# A helical minibinder on the loops of a bacterial ferredoxin

The starting design was an 87-residue minibinder that laid its first and third helices across a bacterial ferredoxin, on a surface made mostly of loops. All the structures and binding changes described here were computed, and none was measured.

Target sequence: MASKNVASVDKDICVACGACTKVCPRQAISIKNGCFSFVNADLCVGCGKCAGTCPADCISITPRIAV

Starting binder: SKDDDLKANKKLVKKQHKFTKKQIDRVKKSNSKNKKKLLKQLDDILDDSDKIQDKINDGDADKVIKMQKKTNDKLGDVVIQIAKDES

Modelled complex:
Amino acid sequence: MASKNVASVDKDICVACGACTKVCPRQAISIKNGCFSFVNADLCVGCGKCAGTCPADCISITPRIAV
Amino acid sequence: SKDDDLKANKKLVKKQHKFTKKQIDRVKKSNSKNKKKLLKQLDDILDDSDKIQDKINDGDADKVIKMQKKTNDKLGDVVIQIAKDES
Repeated sequence: MASKNVASVDKDICVACGACTKVCPRQAISIKNGCFSFVNADLCVGCGKCAGTCPADCISITPRIAV
Repeated sequence: SKDDDLKANKKLVKKQHKFTKKQIDRVKKSNSKNKKKLLKQLDDILDDSDKIQDKINDGDADKVIKMQKKTNDKLGDVVIQIAKDES
């Protein structure tokens, strides 16, 4: 069952430092093409650890769009 | 394409350069026991940023990608340590 919330990255602000990948307990975040953080929505549980560690404040926790 | 890779890295390196200068100011104002080490690591990242810009100007997309991956790893390590020292 998918969580209610998911992490969302603002690619225009992200500095690709990878801090979020190191704190994600689900290993749901990777650095896409070396340029920005990408969240695998199937693995993310919306815990917010990535948003709390992002030094550029480019990650938010948002509701999932229901399918 | 190699041109698309250069454009993406040009945007990233500009953002990283400004961000790294902000982290230098943040560390200088902190009471971290690791201040000298952190400032040295941040200066190294600024030097990497300048070198990457030179390779972007040369059009060497393969070298730019390799250098950028190394710089990203350095930046990630230093920002995590900065946050640890502040908590």

On binder helix 1, L12 rested on target V15 and A16, and F19 covered target V15, P55 and A56. Between them, K15 hydrogen-bonded to the backbone of target K11, D12 and C14, and Q16 to that of target V15.

On helix 3, N72 bonded to the backbone of target G34, while L75, G76 and V79 gathered around target C17. At the edge, binder D77 formed a salt bridge with target K22, and binder I80 lay against target A19 and K22. Each mutant was built on the best design so far, which I call the parent.

## Position 15 and the target's K11–C14 loop

With K15R, the binder was predicted to bind the target more readily. The arginine kept the lysine's hydrogen bonds to the backbone of target K11 and C14, traded the one at D12 for one at C35, and lay along D12 and I13. A guanidinium group reaches farther than an amine and spreads its donors over a plane, which probably suited carbonyls on separate stretches of chain. This mutant became the parent.

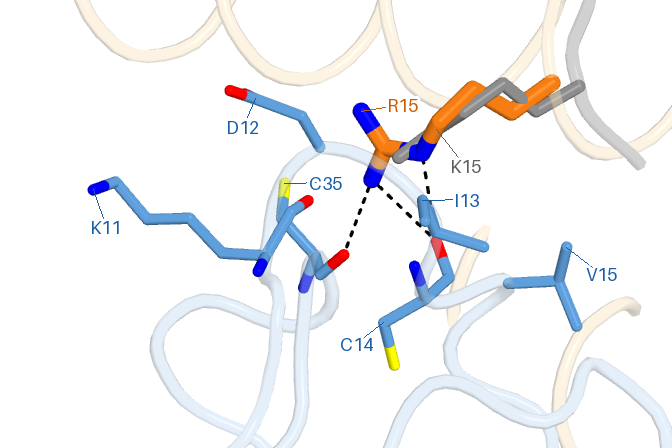
Binder K15R, with the old side chain in gray, the new one in orange, and target K11 through V15 and C35 in blue. Each close-up shows one of several predicted models, with close polar atoms joined by dashes; the discussion ignores those that don't recur across predictions.

The R15N mutation compromised predicted affinity. Asparagine bonded only to the backbone of target D12, giving up the arginine's links to K11, C14 and C35 and its contact with I13. The binder's own K11 settled against target D12, but the short amide apparently could not span the site. R15 stayed.

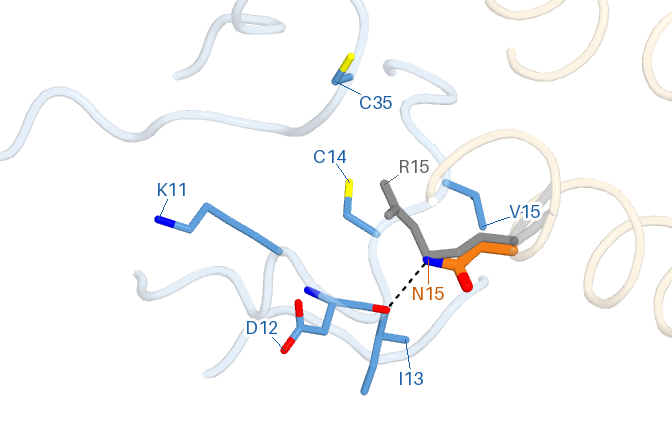
Binder R15N beside target K11 through V15 and C35.

## The backbone from target V15 to G18

Against the parent, G76Q was predicted to make a better binder. Where glycine had only grazed target C17, glutamine lay over C17 and G18 and hydrogen-bonded to the backbone of both. This seems to have outweighed the packing lost between binder N72 and target A16, and between binder I80 and target K22. Replacing a glycine may also have steadied the helix. Q76 was carried forward.

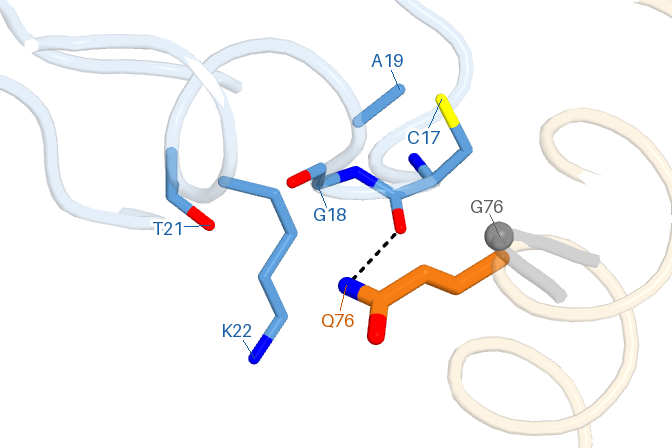
Binder G76Q with target C17, G18, A19, T21 and K22.

Carrying Q16K, the binder was expected to bind about as before. Lysine still leaned on target V15 but lacked the glutamine's hydrogen bond to its backbone, while binder N72 regained its packing on target A16. The loss and gain may have roughly cancelled, and the parent kept Q16.

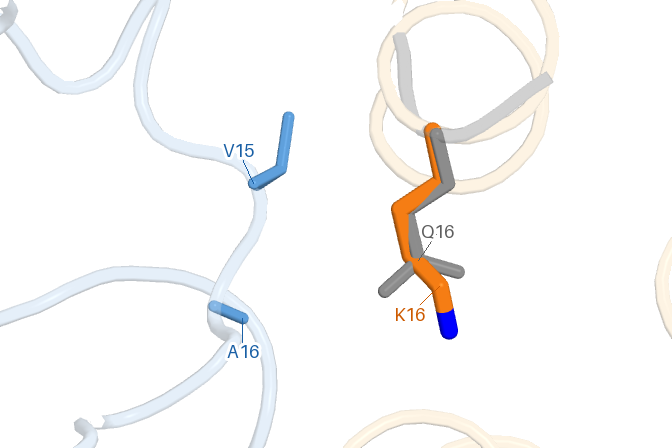
Binder Q16K next to target V15 and A16.

## Helix 1, helix 3 and the target's N33–C35 segment

Together, N9Q, A61L and Q76G lowered computed affinity. Binder N9 had hardly reached target C35, whereas Q9 sat against it and bonded to the backbone of target N33. Position 61 had no lasting contact with either side chain. Glycine at 76 surrendered the hydrogen bonds to target C17 and G18, which is the likeliest cause given the earlier single edit there. A restored salt bridge from binder D77 to target K22 did not rescue the mutant, and none of its edits was kept.

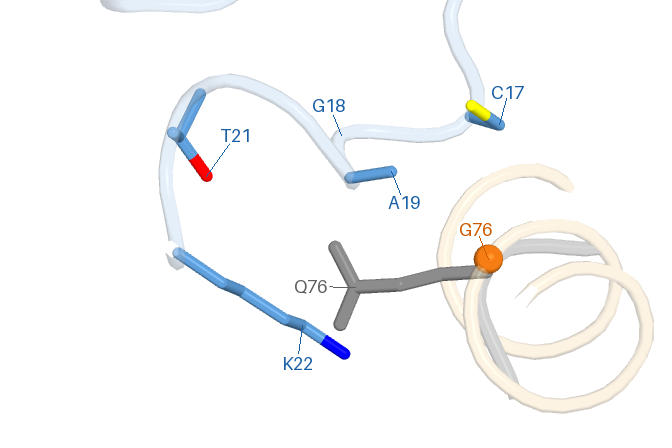
Binder Q76G with target C17, G18, A19, T21 and K22.

Compared with the parent, the mutant combining R15K, Q23M and V64A was predicted to be a far poorer binder. Lysine bonded to the backbone of target K11 and C14 but no longer to C35. M23 lost the glutamine's faint contact with target P55, and position 64 remained off the interface. Binder K11 gained a salt bridge to target D12, while binder L75 left target V15. Losing the arginine plausibly mattered, but the edits could not be separated, and all were dropped.

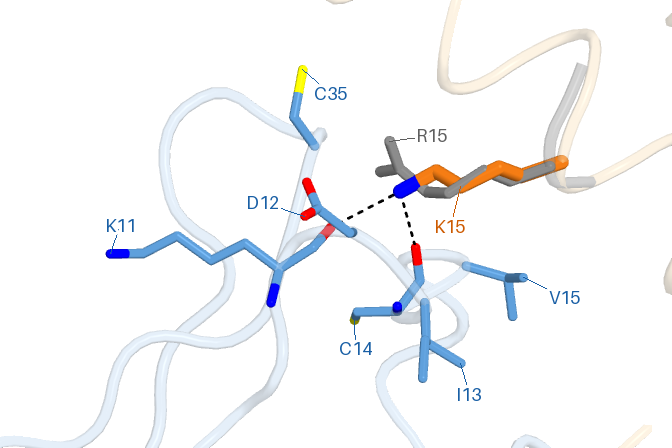
Binder R15K facing target K11 through V15 and C35.

With N9Q, K10A and Q16K, the binder was modelled as binding more readily. Q9 hydrogen-bonded to the backbone of target N33, position 10 stayed clear of the target, and K16 gave up the glutamine's hold on target V15, now only brushing it. Elsewhere, binder I65 and K69 came to rest on target N33 and G34 respectively, and R15 shifted its packing from target D12 to C14. Closer engagement of the N33–G34 loop may explain the gain, though this mutant alone could not assign it to any one edit. All three passed into the new parent.

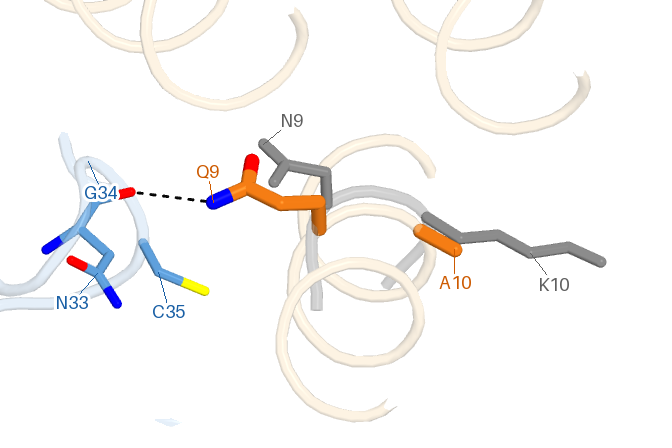
Binder N9Q and K10A, shown with target N33, G34 and C35.

## The surface around target V15

The F19I mutation severely compromised predicted affinity. Isoleucine touched the same target residues as phenylalanine, V15, P55 and A56, so the identity of its partners did not explain the drop. A broad ring probably covered this nonpolar patch better than a smaller, branched side chain. Farther along the helix, binder Q9 and R15 lost their bonds to target N33 and K11, suggesting a shift in seating. F19 was retained.

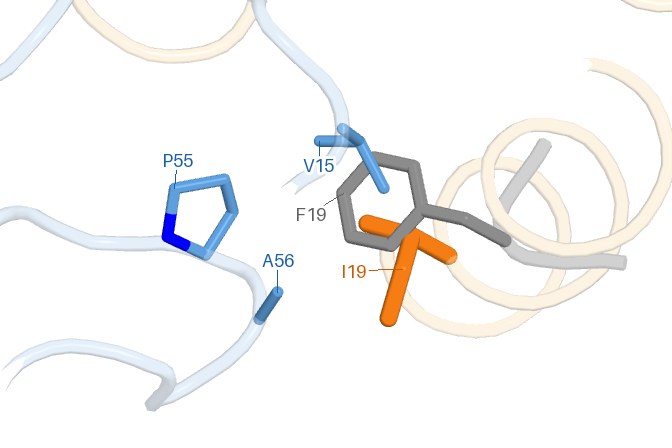
Binder F19I over target V15, P55 and A56.

Against the parent, the reversion K16Q was predicted to leave a poorer binder. Glutamine recovered its packing and backbone hydrogen bond at target V15, but binder I65 and K69 came off target N33 and G34, and R15 moved from target C14 back to D12. So K16, neutral when first tried, was favored alongside Q9 and A10, and it stayed. Perhaps the glutamine's local bond held the binder in a position that cost it contacts elsewhere.

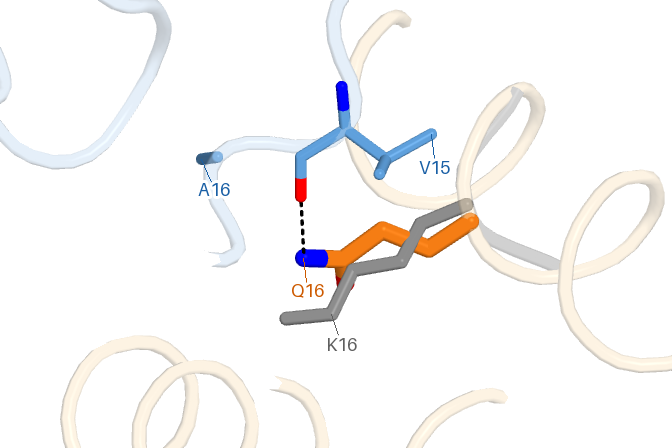
Binder K16Q next to target V15 and A16.

Given L12F, the binder was expected to bind much less readily. The ring met target V15, A16 and C35, just as leucine had. However, binder N72 lost its bond to the backbone of target A16, and binder R15 and K69 lost their packing on target C14 and G34. I suspect the extra bulk pushed neighboring side chains off the surface. The parent kept L12.

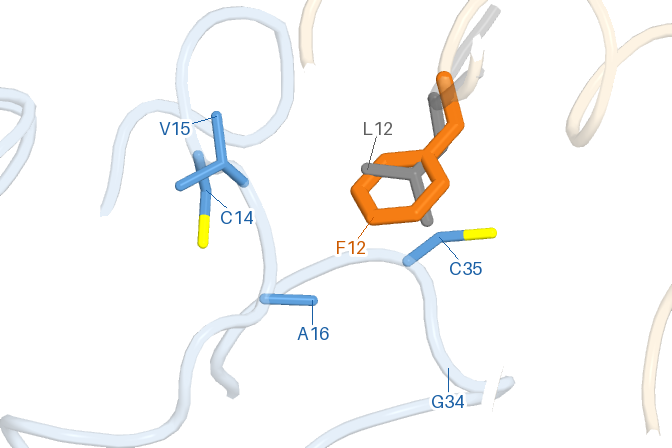
Binder L12F among target C14, V15, A16, G34 and C35.

## Around target G34 and C35

The R15K mutation, this time alone, weakened computed affinity. Lysine preserved the bonds to the backbone of target K11 and C14 and lay against D12 and I13, but missed the bond to C35. Binder K69 and L75 also slipped from target G34 and V15. Of the side chains tried at 15, only arginine tied the target's K11–C14 loop to C35, a likely reason for its advantage. It remained in place.

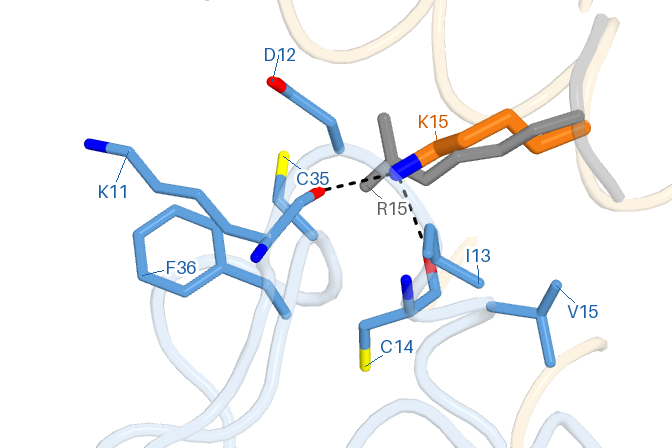
Binder R15K with target K11 through V15, C35 and F36.

Relative to the parent, Q68D was predicted to give a much poorer binder. Both side chains merely skimmed target G34, so the direct contacts explained little. Packing was lost elsewhere, between binder L12, R15 and I65 and target A16, C14 and N33 respectively. A carboxylate may be unwelcome near backbone carbonyls, and aspartate is also a weaker helix former. The edit was discarded.

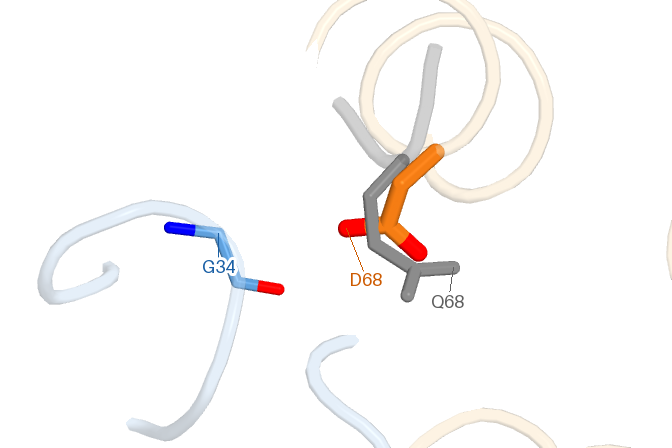
Binder Q68D near target G34.

With A8E, the binder was modelled as binding much as before. Glutamate, like alanine, made only glancing contact with target C35, and no other contacts changed. Presumably the charge could point into solvent at this rim position. The parent kept A8.

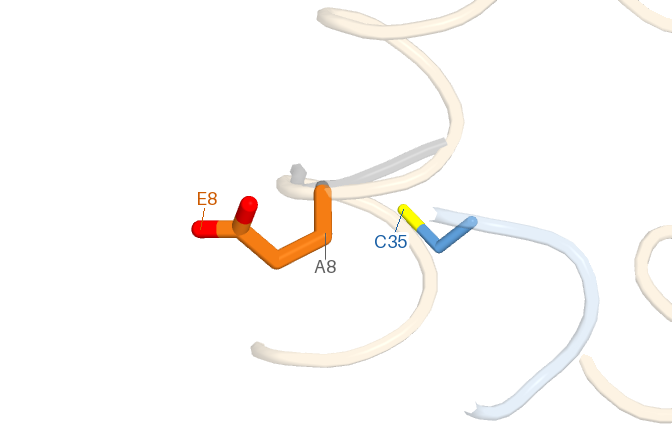
Binder A8E near target C35.

The L12E mutation sharply reduced predicted affinity. Glutamate still lay against target V15 and C35 but lost A16, and binder K69 parted from target G34. Burying a charge on this nonpolar surface was probably costly. Taken with L12F, the result suggested that the site selected for both size and hydrophobicity, and leucine stayed.

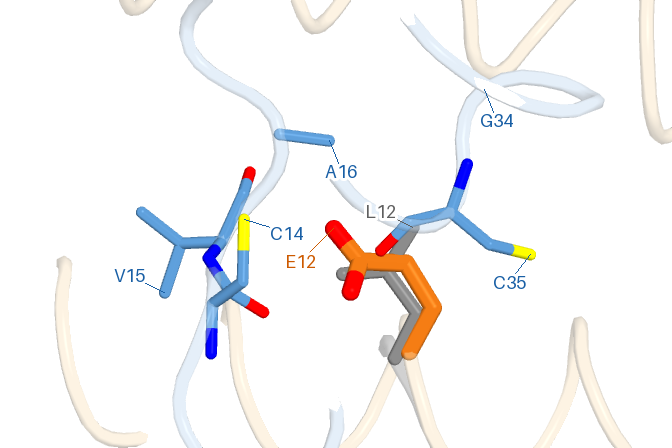
Binder L12E among target C14, V15, A16, G34 and C35.

## Helix 3 along target A16 and C17

Against the parent, K69L, N72Y and Q76N together were predicted to leave a far poorer binder. L69 held on to target N33 but not G34. Y72 spread over target A16, C17, G18 and I31, at the price of the asparagine's bonds to the backbone of A16 and G34. N76 still bonded to target C17 and G18 but lacked the glutamine's packing on them and on K22. Helix 1 also lost hydrogen bonds to target N33 and C35. Any of the edits could have contributed, and none was carried forward.

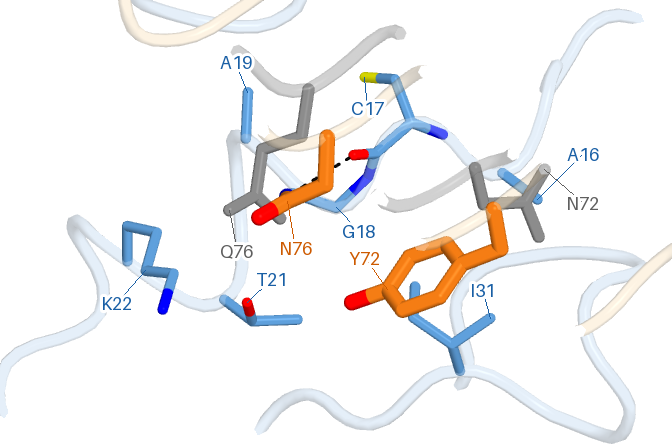
Binder N72Y and Q76N with target A16 through A19, T21, K22 and I31.

Bearing N72I alone, the binder was expected to bind far less readily. Isoleucine sat on target A16 and C17, but its side chain could not hydrogen-bond to A16 or G34. Binder I65, L75 and V79 also lost contacts with target N33, V15 and C17 respectively. The small amide appeared to bridge two target loops in a way that neither isoleucine nor tyrosine reproduced. N72 was kept.

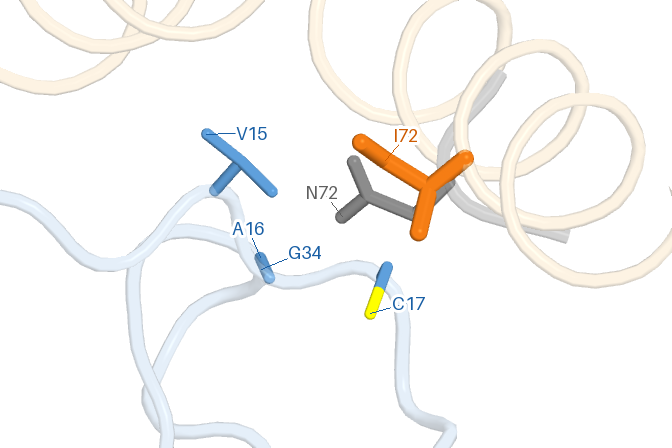
Binder N72I beside target V15, A16, C17 and G34.

The combination of L75M, V79M and I80S compromised modelled affinity. M75 kept target C17 but lost V15, M79 kept target P55 but lost C17, and S80 gave up a marginal contact with target K22. Binder Q76 also let go of target G18, although binder D5 gained a hydrogen bond to target N33. The flexible methionines may have fitted less snugly, but no edit was tested separately. The parent stood.

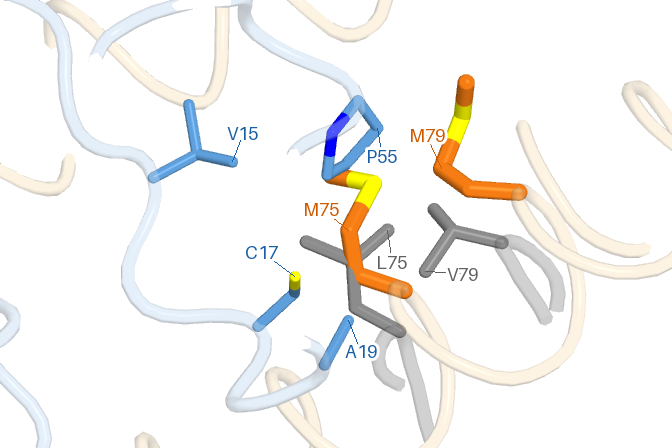
Binder V79M and L75M with target V15, C17, A19 and P55.

## The interface as a whole

The best design carried N9Q, K10A, K15R, Q16K and G76Q, and was predicted to bind far better than the starting one.

Final binder: SKDDDLKAQAKLVKRKHKFTKKQIDRVKKSNSKNKKKLLKQLDDILDDSDKIQDKINDGDADKVIKMQKKTNDKLQDVVIQIAKDES

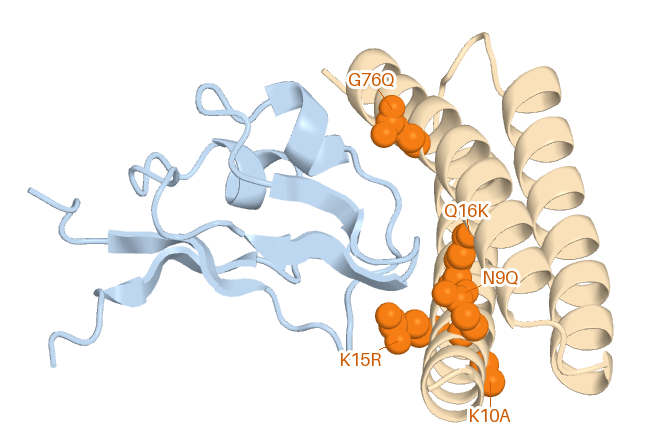
The final complex, with the target in pale blue, the binder in pale orange, and side chains that differ from the start as orange spheres.

The predictions favored a binder that offered polar side chains to the ferredoxin's exposed backbone. That meant arginine at 15 to span target K11, C14 and C35, asparagine at 72 to join target A16 and G34, and glutamine at 76 to cover target C17 and G18. Lysine at 16 helped in the presence of Q9 and A10, where binder Q9, I65 and K69 engaged the target's N33–G34 loop.

Between these anchors, the predictions favored closely sized nonpolar residues: leucine at 12 on target V15, A16 and C35, and phenylalanine at 19 on target V15, P55 and A56. Binder L75 and V79 also appeared worth keeping against target C17, on weaker evidence. The changes to avoid were a ring or an acid at 12, a shorter side chain at 15, isoleucine at 19, aspartate at 68, and any trade of the hydrogen bonds at 72 for more nonpolar contact.